A binder for this site must fit a surface that mixes greasy side chains, charged groups and exposed backbone, and must repay with new hydrogen bonds the water it strips from polar atoms. The target is a transglycosylase SLT domain-containing protein from an unclassified betaproteobacterium, and the binder is a nanobody.

Target sequence: MGGFVAAAFRAGTAHRVDPLLILAVVAVESRFNPVAESSLGARGLMQVLPRFHQDKLAEHGGDAALLDPVLNIDIGTRILREYLRRTGATESGLQMYGGAFDEPSAQYAGKVLSERARLEQLLARVRRSDA

Starting nanobody: QVQLVESGGGLVQPGGSLRLSCAASGFTLRDYGNYWVRQAPGKGPEWLSHMSAGSGSTKYTDSVKGRFTISRDNAKNTLYLQMNSLKPDDTAVYYCVAGDDNDFKGGYWGQGTQVTVSS

Predicted starting complex, target first:
């Protein structure tokens, strides 16, 4: 868990994405299971389909990189950044990342943003207790 | 290299028709879920239609059911959206999307093609 948090903050800094948003996507996509796989081959913490992101995977030696938590979070964050830039809005960018058919009400974005709010409250409690 | 290239958008009058095409390269469309998604100005993406991996079973959202038809030519590796009885509310950028069959996770979006329905 701590290693995934560090990876999310590193990726957030590198790609200018809110690290709590990254962690919320990880929670929704894989529930922090670094070896999660879907039936059509989405892999790892942020559920990246390797076939569609070979340009990013080639930089890291191929599809096996998606089972490495640090690389998965970095690659997934780059994909999320692209969608946030294309849409100009967090809700719309999240819907591009993980929205599903039969999802007319931005249900995926709602799940992610609710999780982000929970993580933010948790972080605020930890920060107060360390002070 | 994976590509999804949409074409066939343009300006059309209400009640008109357009046929969108999406040429895929670098992967086989039939191996993944295929989707048409649109985004109107100031709104989030709206998933319109789905064609399942393999079998090619189709589904439509209520707003387009009966007016729009998704189809795929596996020999040409090309997805289509036939749009009939177009309304001003159909004005949007239309995207071809390939991804997981039940939900889109980390998949691929084309660049989009603009459809404008106006008098």
């Amino acid at each position: 868990m701590g290693g995934f948090v560090a990876a999310a903050f590193r990726a957030g800094t590198a790609h200018r994405v809110d690290p709590l948003l990254i962690l919320a996507v990880v929670a929704v996509e894989s529930r922090f299971n670094p070896v999660a796989e879907s039936s059509l081959g989405a892999r790892g913490l942020m559920q990246v389909l390797p076939r569609f992101h070979q340009d990013k995977l080639a930089e890291h030696g191929g599809d096996a990189a998606l089972l490495d938590p640090v690389l998965n979070i970095d690659i997934g964050t780059r994909i999320l950044r692209e969608y946030l830039r294309r849409t100009g809005a967090t809700e719309s960018g999240l819907q591009m990342y993980g929205g599903a058919f039969d999802e007319p009400s931005a249900q995926y974005a709602g799940k992610v943003l609710s999780e982000r709010a929970r993580l933010e409250q948790l972080l605020a409690r930890v920060r107060r207790s360390d002070a | 290299q994976v590509q999804l290239v949409e074409s066939g958008g343009g300006l059309v009058q209400p009640g008109g028709s357009l046929r969108l095409s999406c040429a895929a390269s670098g992967f086989t469309l039939r191996d993944y879920g295929n989707y048409w998604v649109r985004q109107a100005p100031g709104k989030g993406p709206e998933w319109l239609s789905h064609m399942s991996a393999g079998s090619g079973s189709t589904k439509y959202t209520d707003s387009v059911k009966g007016r729009f038809t998704i189809s795929r030519d596996n020999a040409k590796n090309t997805l289509y959206l036939q749009m009939n009885s177009l309304k001003p509310d159909d004005t949007a950028v239309y995207y071809c999307v390939a991804g997981d069959d039940n939900d889109f996770k980390g998949g691929y979006w084309g660049q989009g093609t603009q459809v404008t329905v106006s008098s």

Positions are numbered sequentially along each chain, not by an antibody scheme. All structures here are computed, so every effect on binding is a prediction rather than a measurement.

## Step 1

Problem: Would G to E at position 26, with Y to L at position 32, be a step backward?

Solution: Yes, predicted binding worsens sharply. In CDR1, the G26 backbone hydrogen-bonds to target R51, while Y32 rests against target R51 and F52. The variant has no reliable pose, and neither replacement can be blamed alone.

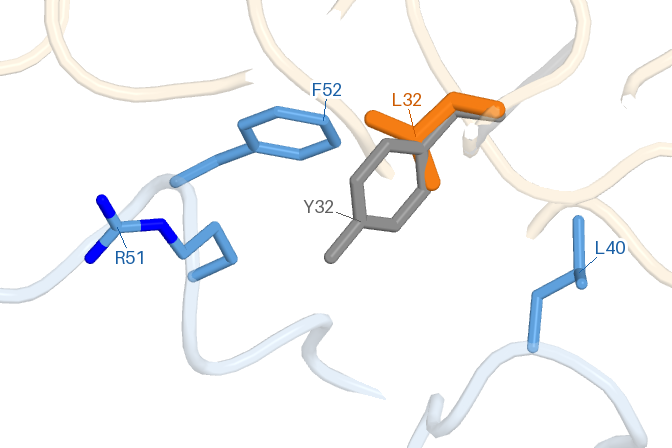
Y to L at position 32, overlaid on the earlier pose near target L40, R51 and F52, with the old side chain gray, the new one orange and target residues blue. Here and below, any dashes link polar atoms that lie close in one sampled model; the text follows the consensus of the predictions, so the two can differ.

## Step 2

Problem: Relative to the running best, does D to L at position 101 give a tighter or looser binder?

Solution: Much looser, by prediction. D101 in CDR3 lies against target L40. Leucine might seem a natural partner, but the variant cannot be placed confidently, so contacts offer no explanation.

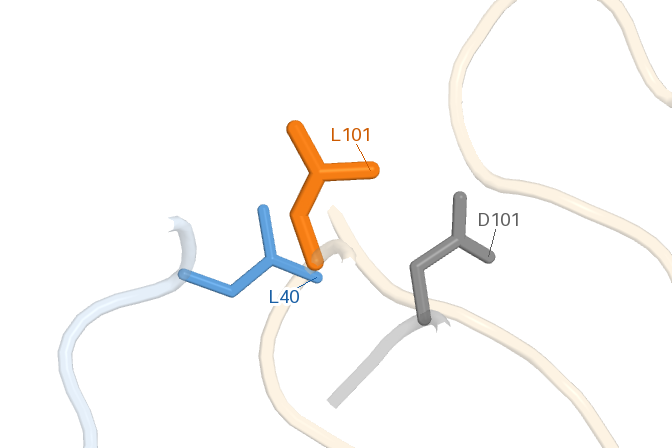
D to L at position 101, overlaid on the earlier pose near target L40.

## Step 3

Problem: I need a binder at least as good as the running best. Does F to L at position 27 clear that bar?

Solution: No, it is predicted to fall far short. F27 in CDR1 contacts target R51 and F52, and leucine yields no dependable pose. A flat ring may suit these flat partners better.

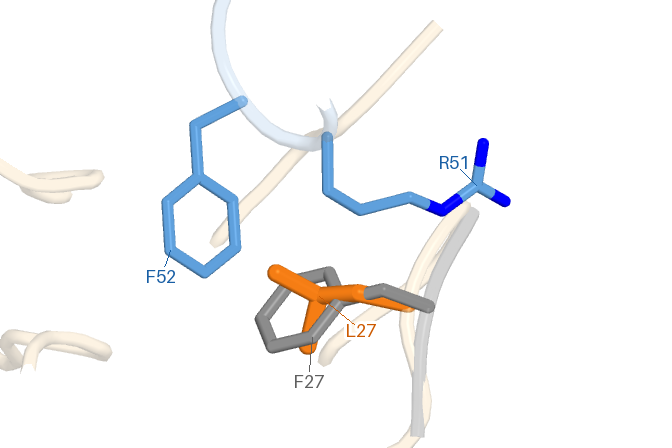
F to L at position 27, overlaid on the earlier pose near target R51 and F52.

## Step 4

Problem: Could Y to L at position 108 weaken the interaction?

Solution: Unlikely; it is expected to strengthen it. This CDR3 position touches target F52 before and after, while framework W47 loses contact with target Q95. Nonpolar contact without a ring apparently suffices, though the gain is unexplained. L108 joins the running best.

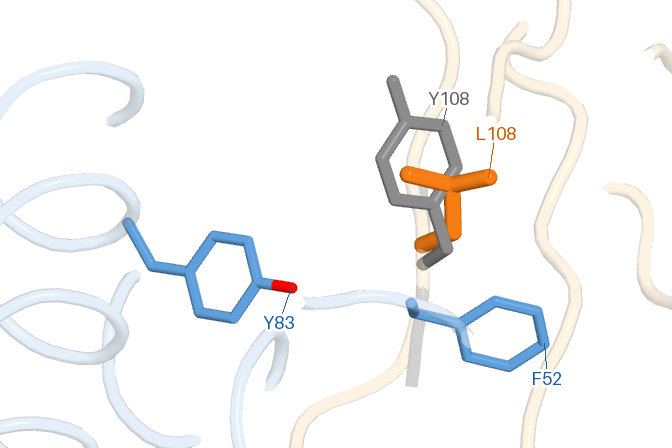
Y to L at position 108, with target F52 and Y83.

## Step 5

Problem: Would D to P at position 103 set the binder back?

Solution: No, it is a predicted advance. D103 in CDR3 meets target A100, whereas proline only grazes target G99 and A100. Binder G106 also loses its backbone bond to target Y97, so the benefit may come from stiffening the loop or shedding a charge. P103 is kept.

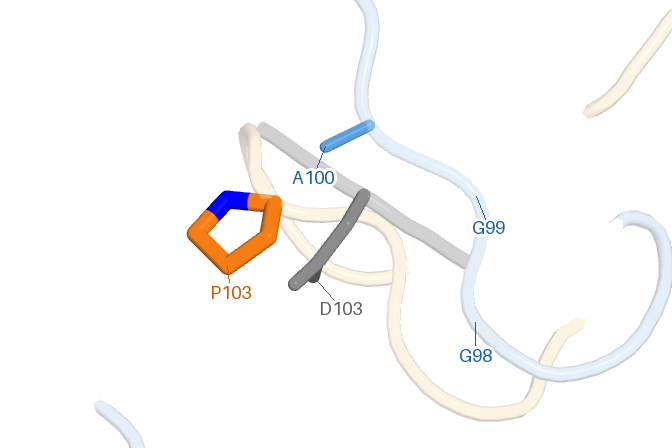
D to P at position 103, with target G98, G99 and A100.

## Step 6

Problem: Does K to T at position 105 tighten or loosen binding?

Solution: Neither; predicted affinity roughly matches the running best. The CDR3 lysine's salt bridge to target E29 becomes a threonine hydrogen bond, and binder G106 regains its bond to target Y97. A neutral donor seems adequate, but K105 stays.

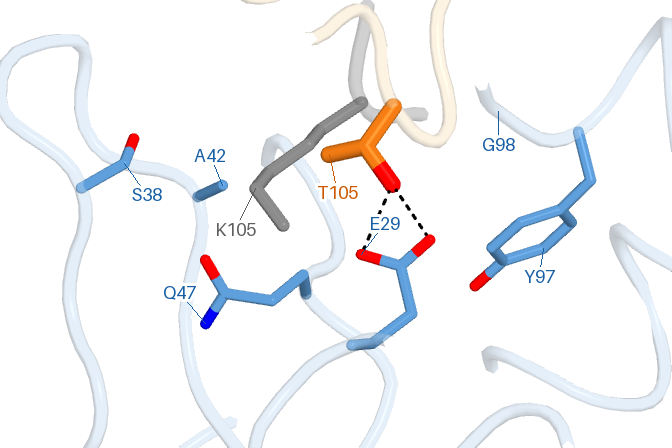
K to T at position 105, with target E29, S38, A42 and Q47.

## Step 7

Problem: Does D to F at position 100, with F to I at position 104, at least equal the running best?

Solution: No, the prediction falls far below it. In CDR3, D100 hydrogen-bonds to target S38, while F104 touches target Y97 and pairs backbones with target G99. No trustworthy pose emerges, and the two effects cannot be separated.

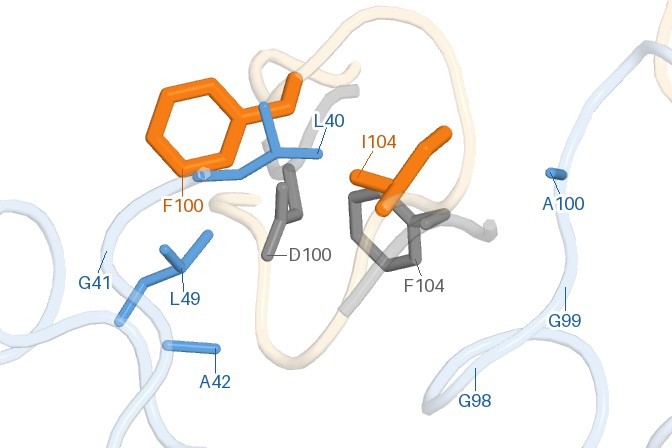
D to F at position 100 and F to I at position 104, with target L40, G98, G99 and A100.

## Step 8

Problem: Could D to S at position 100 weaken binding?

Solution: Yes, a large weakening is predicted. Serine touches target L40 but loses the hydrogen bond to target S38, and binder F104 slips from target Y97. Serine may lack the necessary reach or charge.

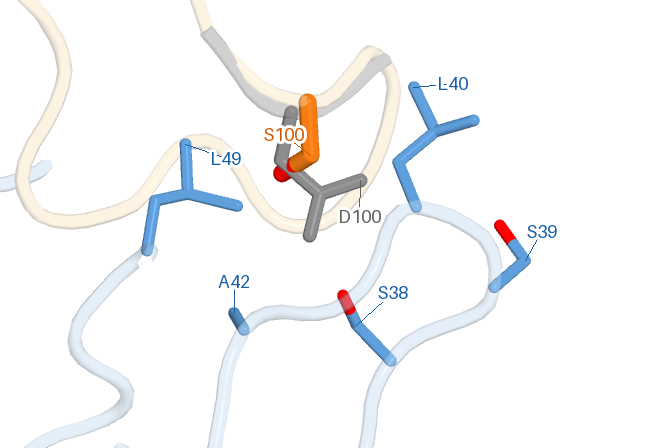
D to S at position 100, with target S38, S39 and L40.

## Step 9

Problem: Would A to Y at position 98 be a step backward?

Solution: Yes, a large one in the model. A98, at the base of CDR3, only brushes target F52. With tyrosine the pose is uncertain; perhaps the ring finds no room.

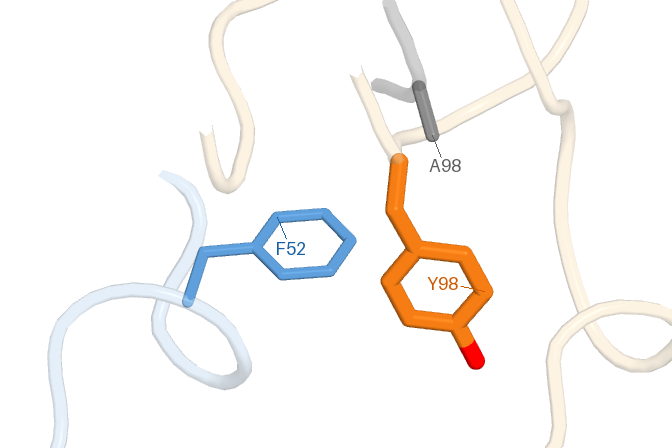
A to Y at position 98, with target F52.

## Step 10

Problem: Does G to R at position 26, with K to G at position 105, bind more tightly or more loosely?

Solution: More loosely, as modelled. R26 keeps the backbone bond to target R51, but G105 forfeits the salt bridge to target E29. That loss is a plausible cause, although arginine beside target R51 could also contribute.

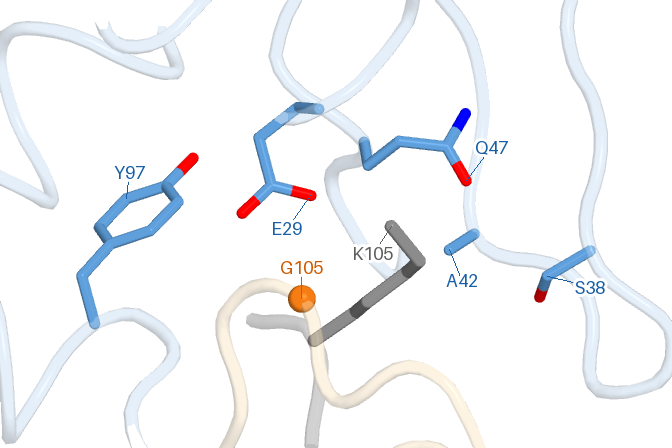
K to G at position 105, with target E29, S38, A42 and Q47.

## Step 11

Problem: Does A to F at position 53, with F to N at position 104, match the running best?

Solution: Yes, and it is predicted to surpass it. In CDR2, F53 presses against target L40, which alanine scarcely reached. N104 gives up side-chain contact with target Y97, keeps the backbone pairing with target G99, and hydrogen-bonds to the target M96 backbone. Binder G106 bonds to target Y97 again. Either replacement could be responsible, and both carry forward.

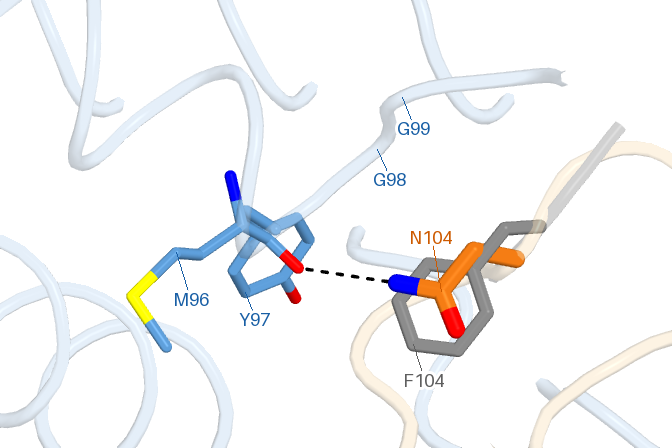
F to N at position 104, with target M96, Y97, G98 and G99.

## Step 12

Problem: Could D to S at position 101, with G to V at position 106, weaken the interaction?

Solution: Yes, severely, by prediction. S101 hardly reaches target L40. The CDR3 G106 backbone bonds to target H53, Y83 and Y97; valine instead bonds to target Q47 and adds nonpolar contacts. Binder N104 loses its hydrogen bonds and K105 its salt bridge. Valine's bulk may displace the loop, though its effect is not isolated.

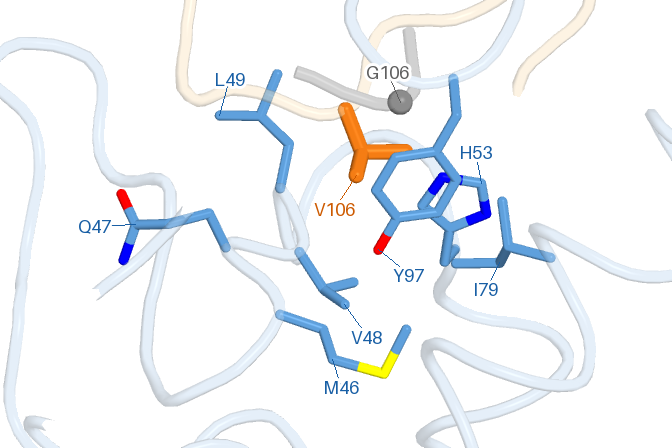
G to V at position 106, with target Q47, V48, H53, I79 and Y97.

## Step 13

Problem: Would Y to D at position 32, with N to R at position 104, lose ground?

Solution: Yes, predicted binding worsens. D32 trades tyrosine's contacts with target R51 and F52 for a salt bridge to R51, and R104 bonds to the backbone of target M96, Y97 and G99. However, binder G26 loses its bond to target R51, and G106 its bonds to target H53 and Y97. The new polar contacts apparently do not compensate.

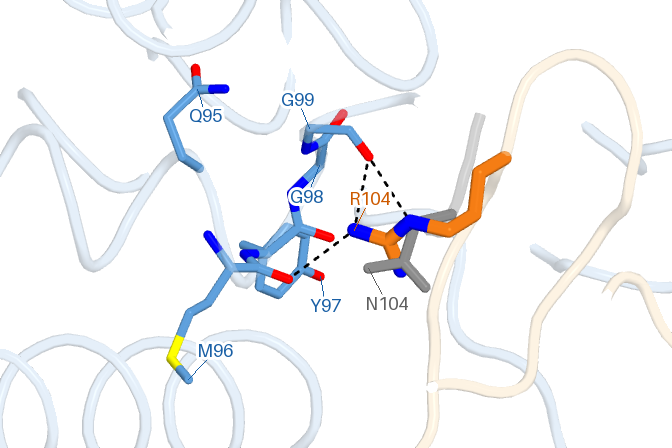
N to R at position 104, with target M96, Y97 and G99.

## Step 14

Problem: Does D to E at position 100 give a tighter or looser binder?

Solution: Looser, in the model. Glutamate keeps the bond to target S38 and adds bonds to target S39 and the L40 backbone. The contacts do not explain the decline; the longer chain may cost more to immobilize.

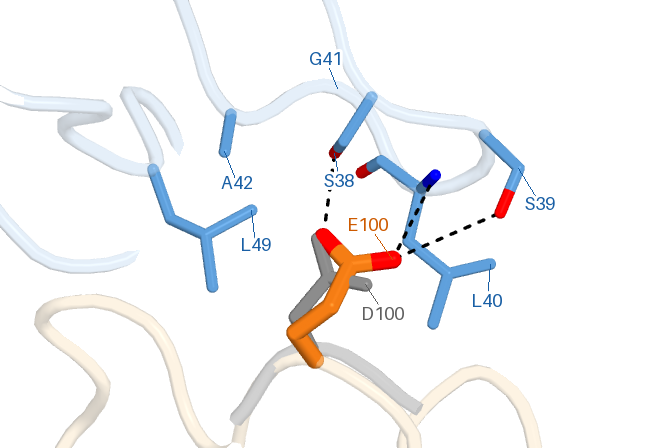
D to E at position 100, with target S38, S39 and L40.

## Step 15

Problem: Does P to L at position 103, with K to L at position 105, hold level with the running best?

Solution: No, it is computed to fall far short. L103 still touches target A100, but L105 cannot bond to target E29. Binder N104 loses its hydrogen bonds, and Y35 leaves target F101. Lost rigidity, lost polarity or both may be responsible.

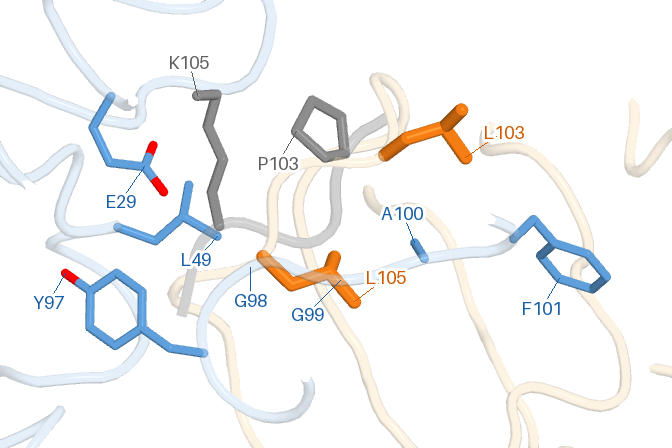
P to L at position 103 and K to L at position 105, with target E29, Y97, G98 and A100.

## Step 16

Problem: Could K to L at position 59 weaken binding?

Solution: Yes, weakening is predicted. Both side chains lie against target F101 from CDR2, so contacts leave this unexplained. Lysine's charge may suit the aromatic ring or nearby target D102.

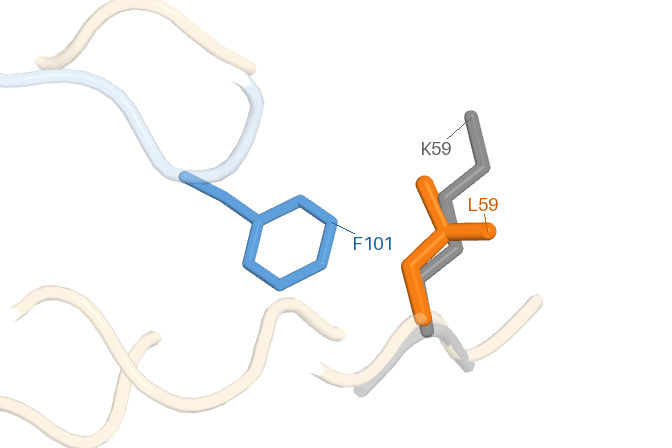
K to L at position 59, with target F101.

## What this target wants

The best design comes from step 11 and carries F53, P103, N104 and L108. It has a confidently modelled interface and is predicted to bind far better than the start.

Final sequence: QVQLVESGGGLVQPGGSLRLSCAASGFTLRDYGNYWVRQAPGKGPEWLSHMSFGSGSTKYTDSVKGRFTISRDNAKNTLYLQMNSLKPDDTAVYYCVAGDDNPNKGGLWGQGTQVTVSS

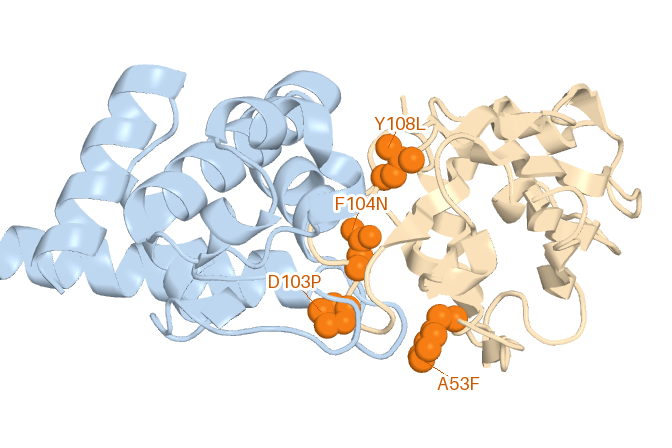
The final complex, with the target pale blue, the binder pale orange and side chains that differ from the start as orange spheres.

The predictions favor aromatic binder residues F27 and Y32 against target R51 and F52, with leucine at 108 and a small A98 nearby. Binder Y35, W47, H50 and K59 surround target F101, while W109 meets target Y83 and M96, though only K59 among these is tested.

In CDR3, they favor aspartate at 100 for target S38, aspartate at 101, proline at 103, a hydrogen-bond donor at 105 for target E29, and glycine at 106, whose backbone engages target H53, Y83 and Y97. Binder F53 against target L40 and N104 against the target backbone are favored as a pair.

The predictions discourage bulk at binder position 98, leucine at 27, 59 or 101, either serine or glutamate at 100, and new contacts gained at the expense of the CDR3 backbone's existing hydrogen bonds.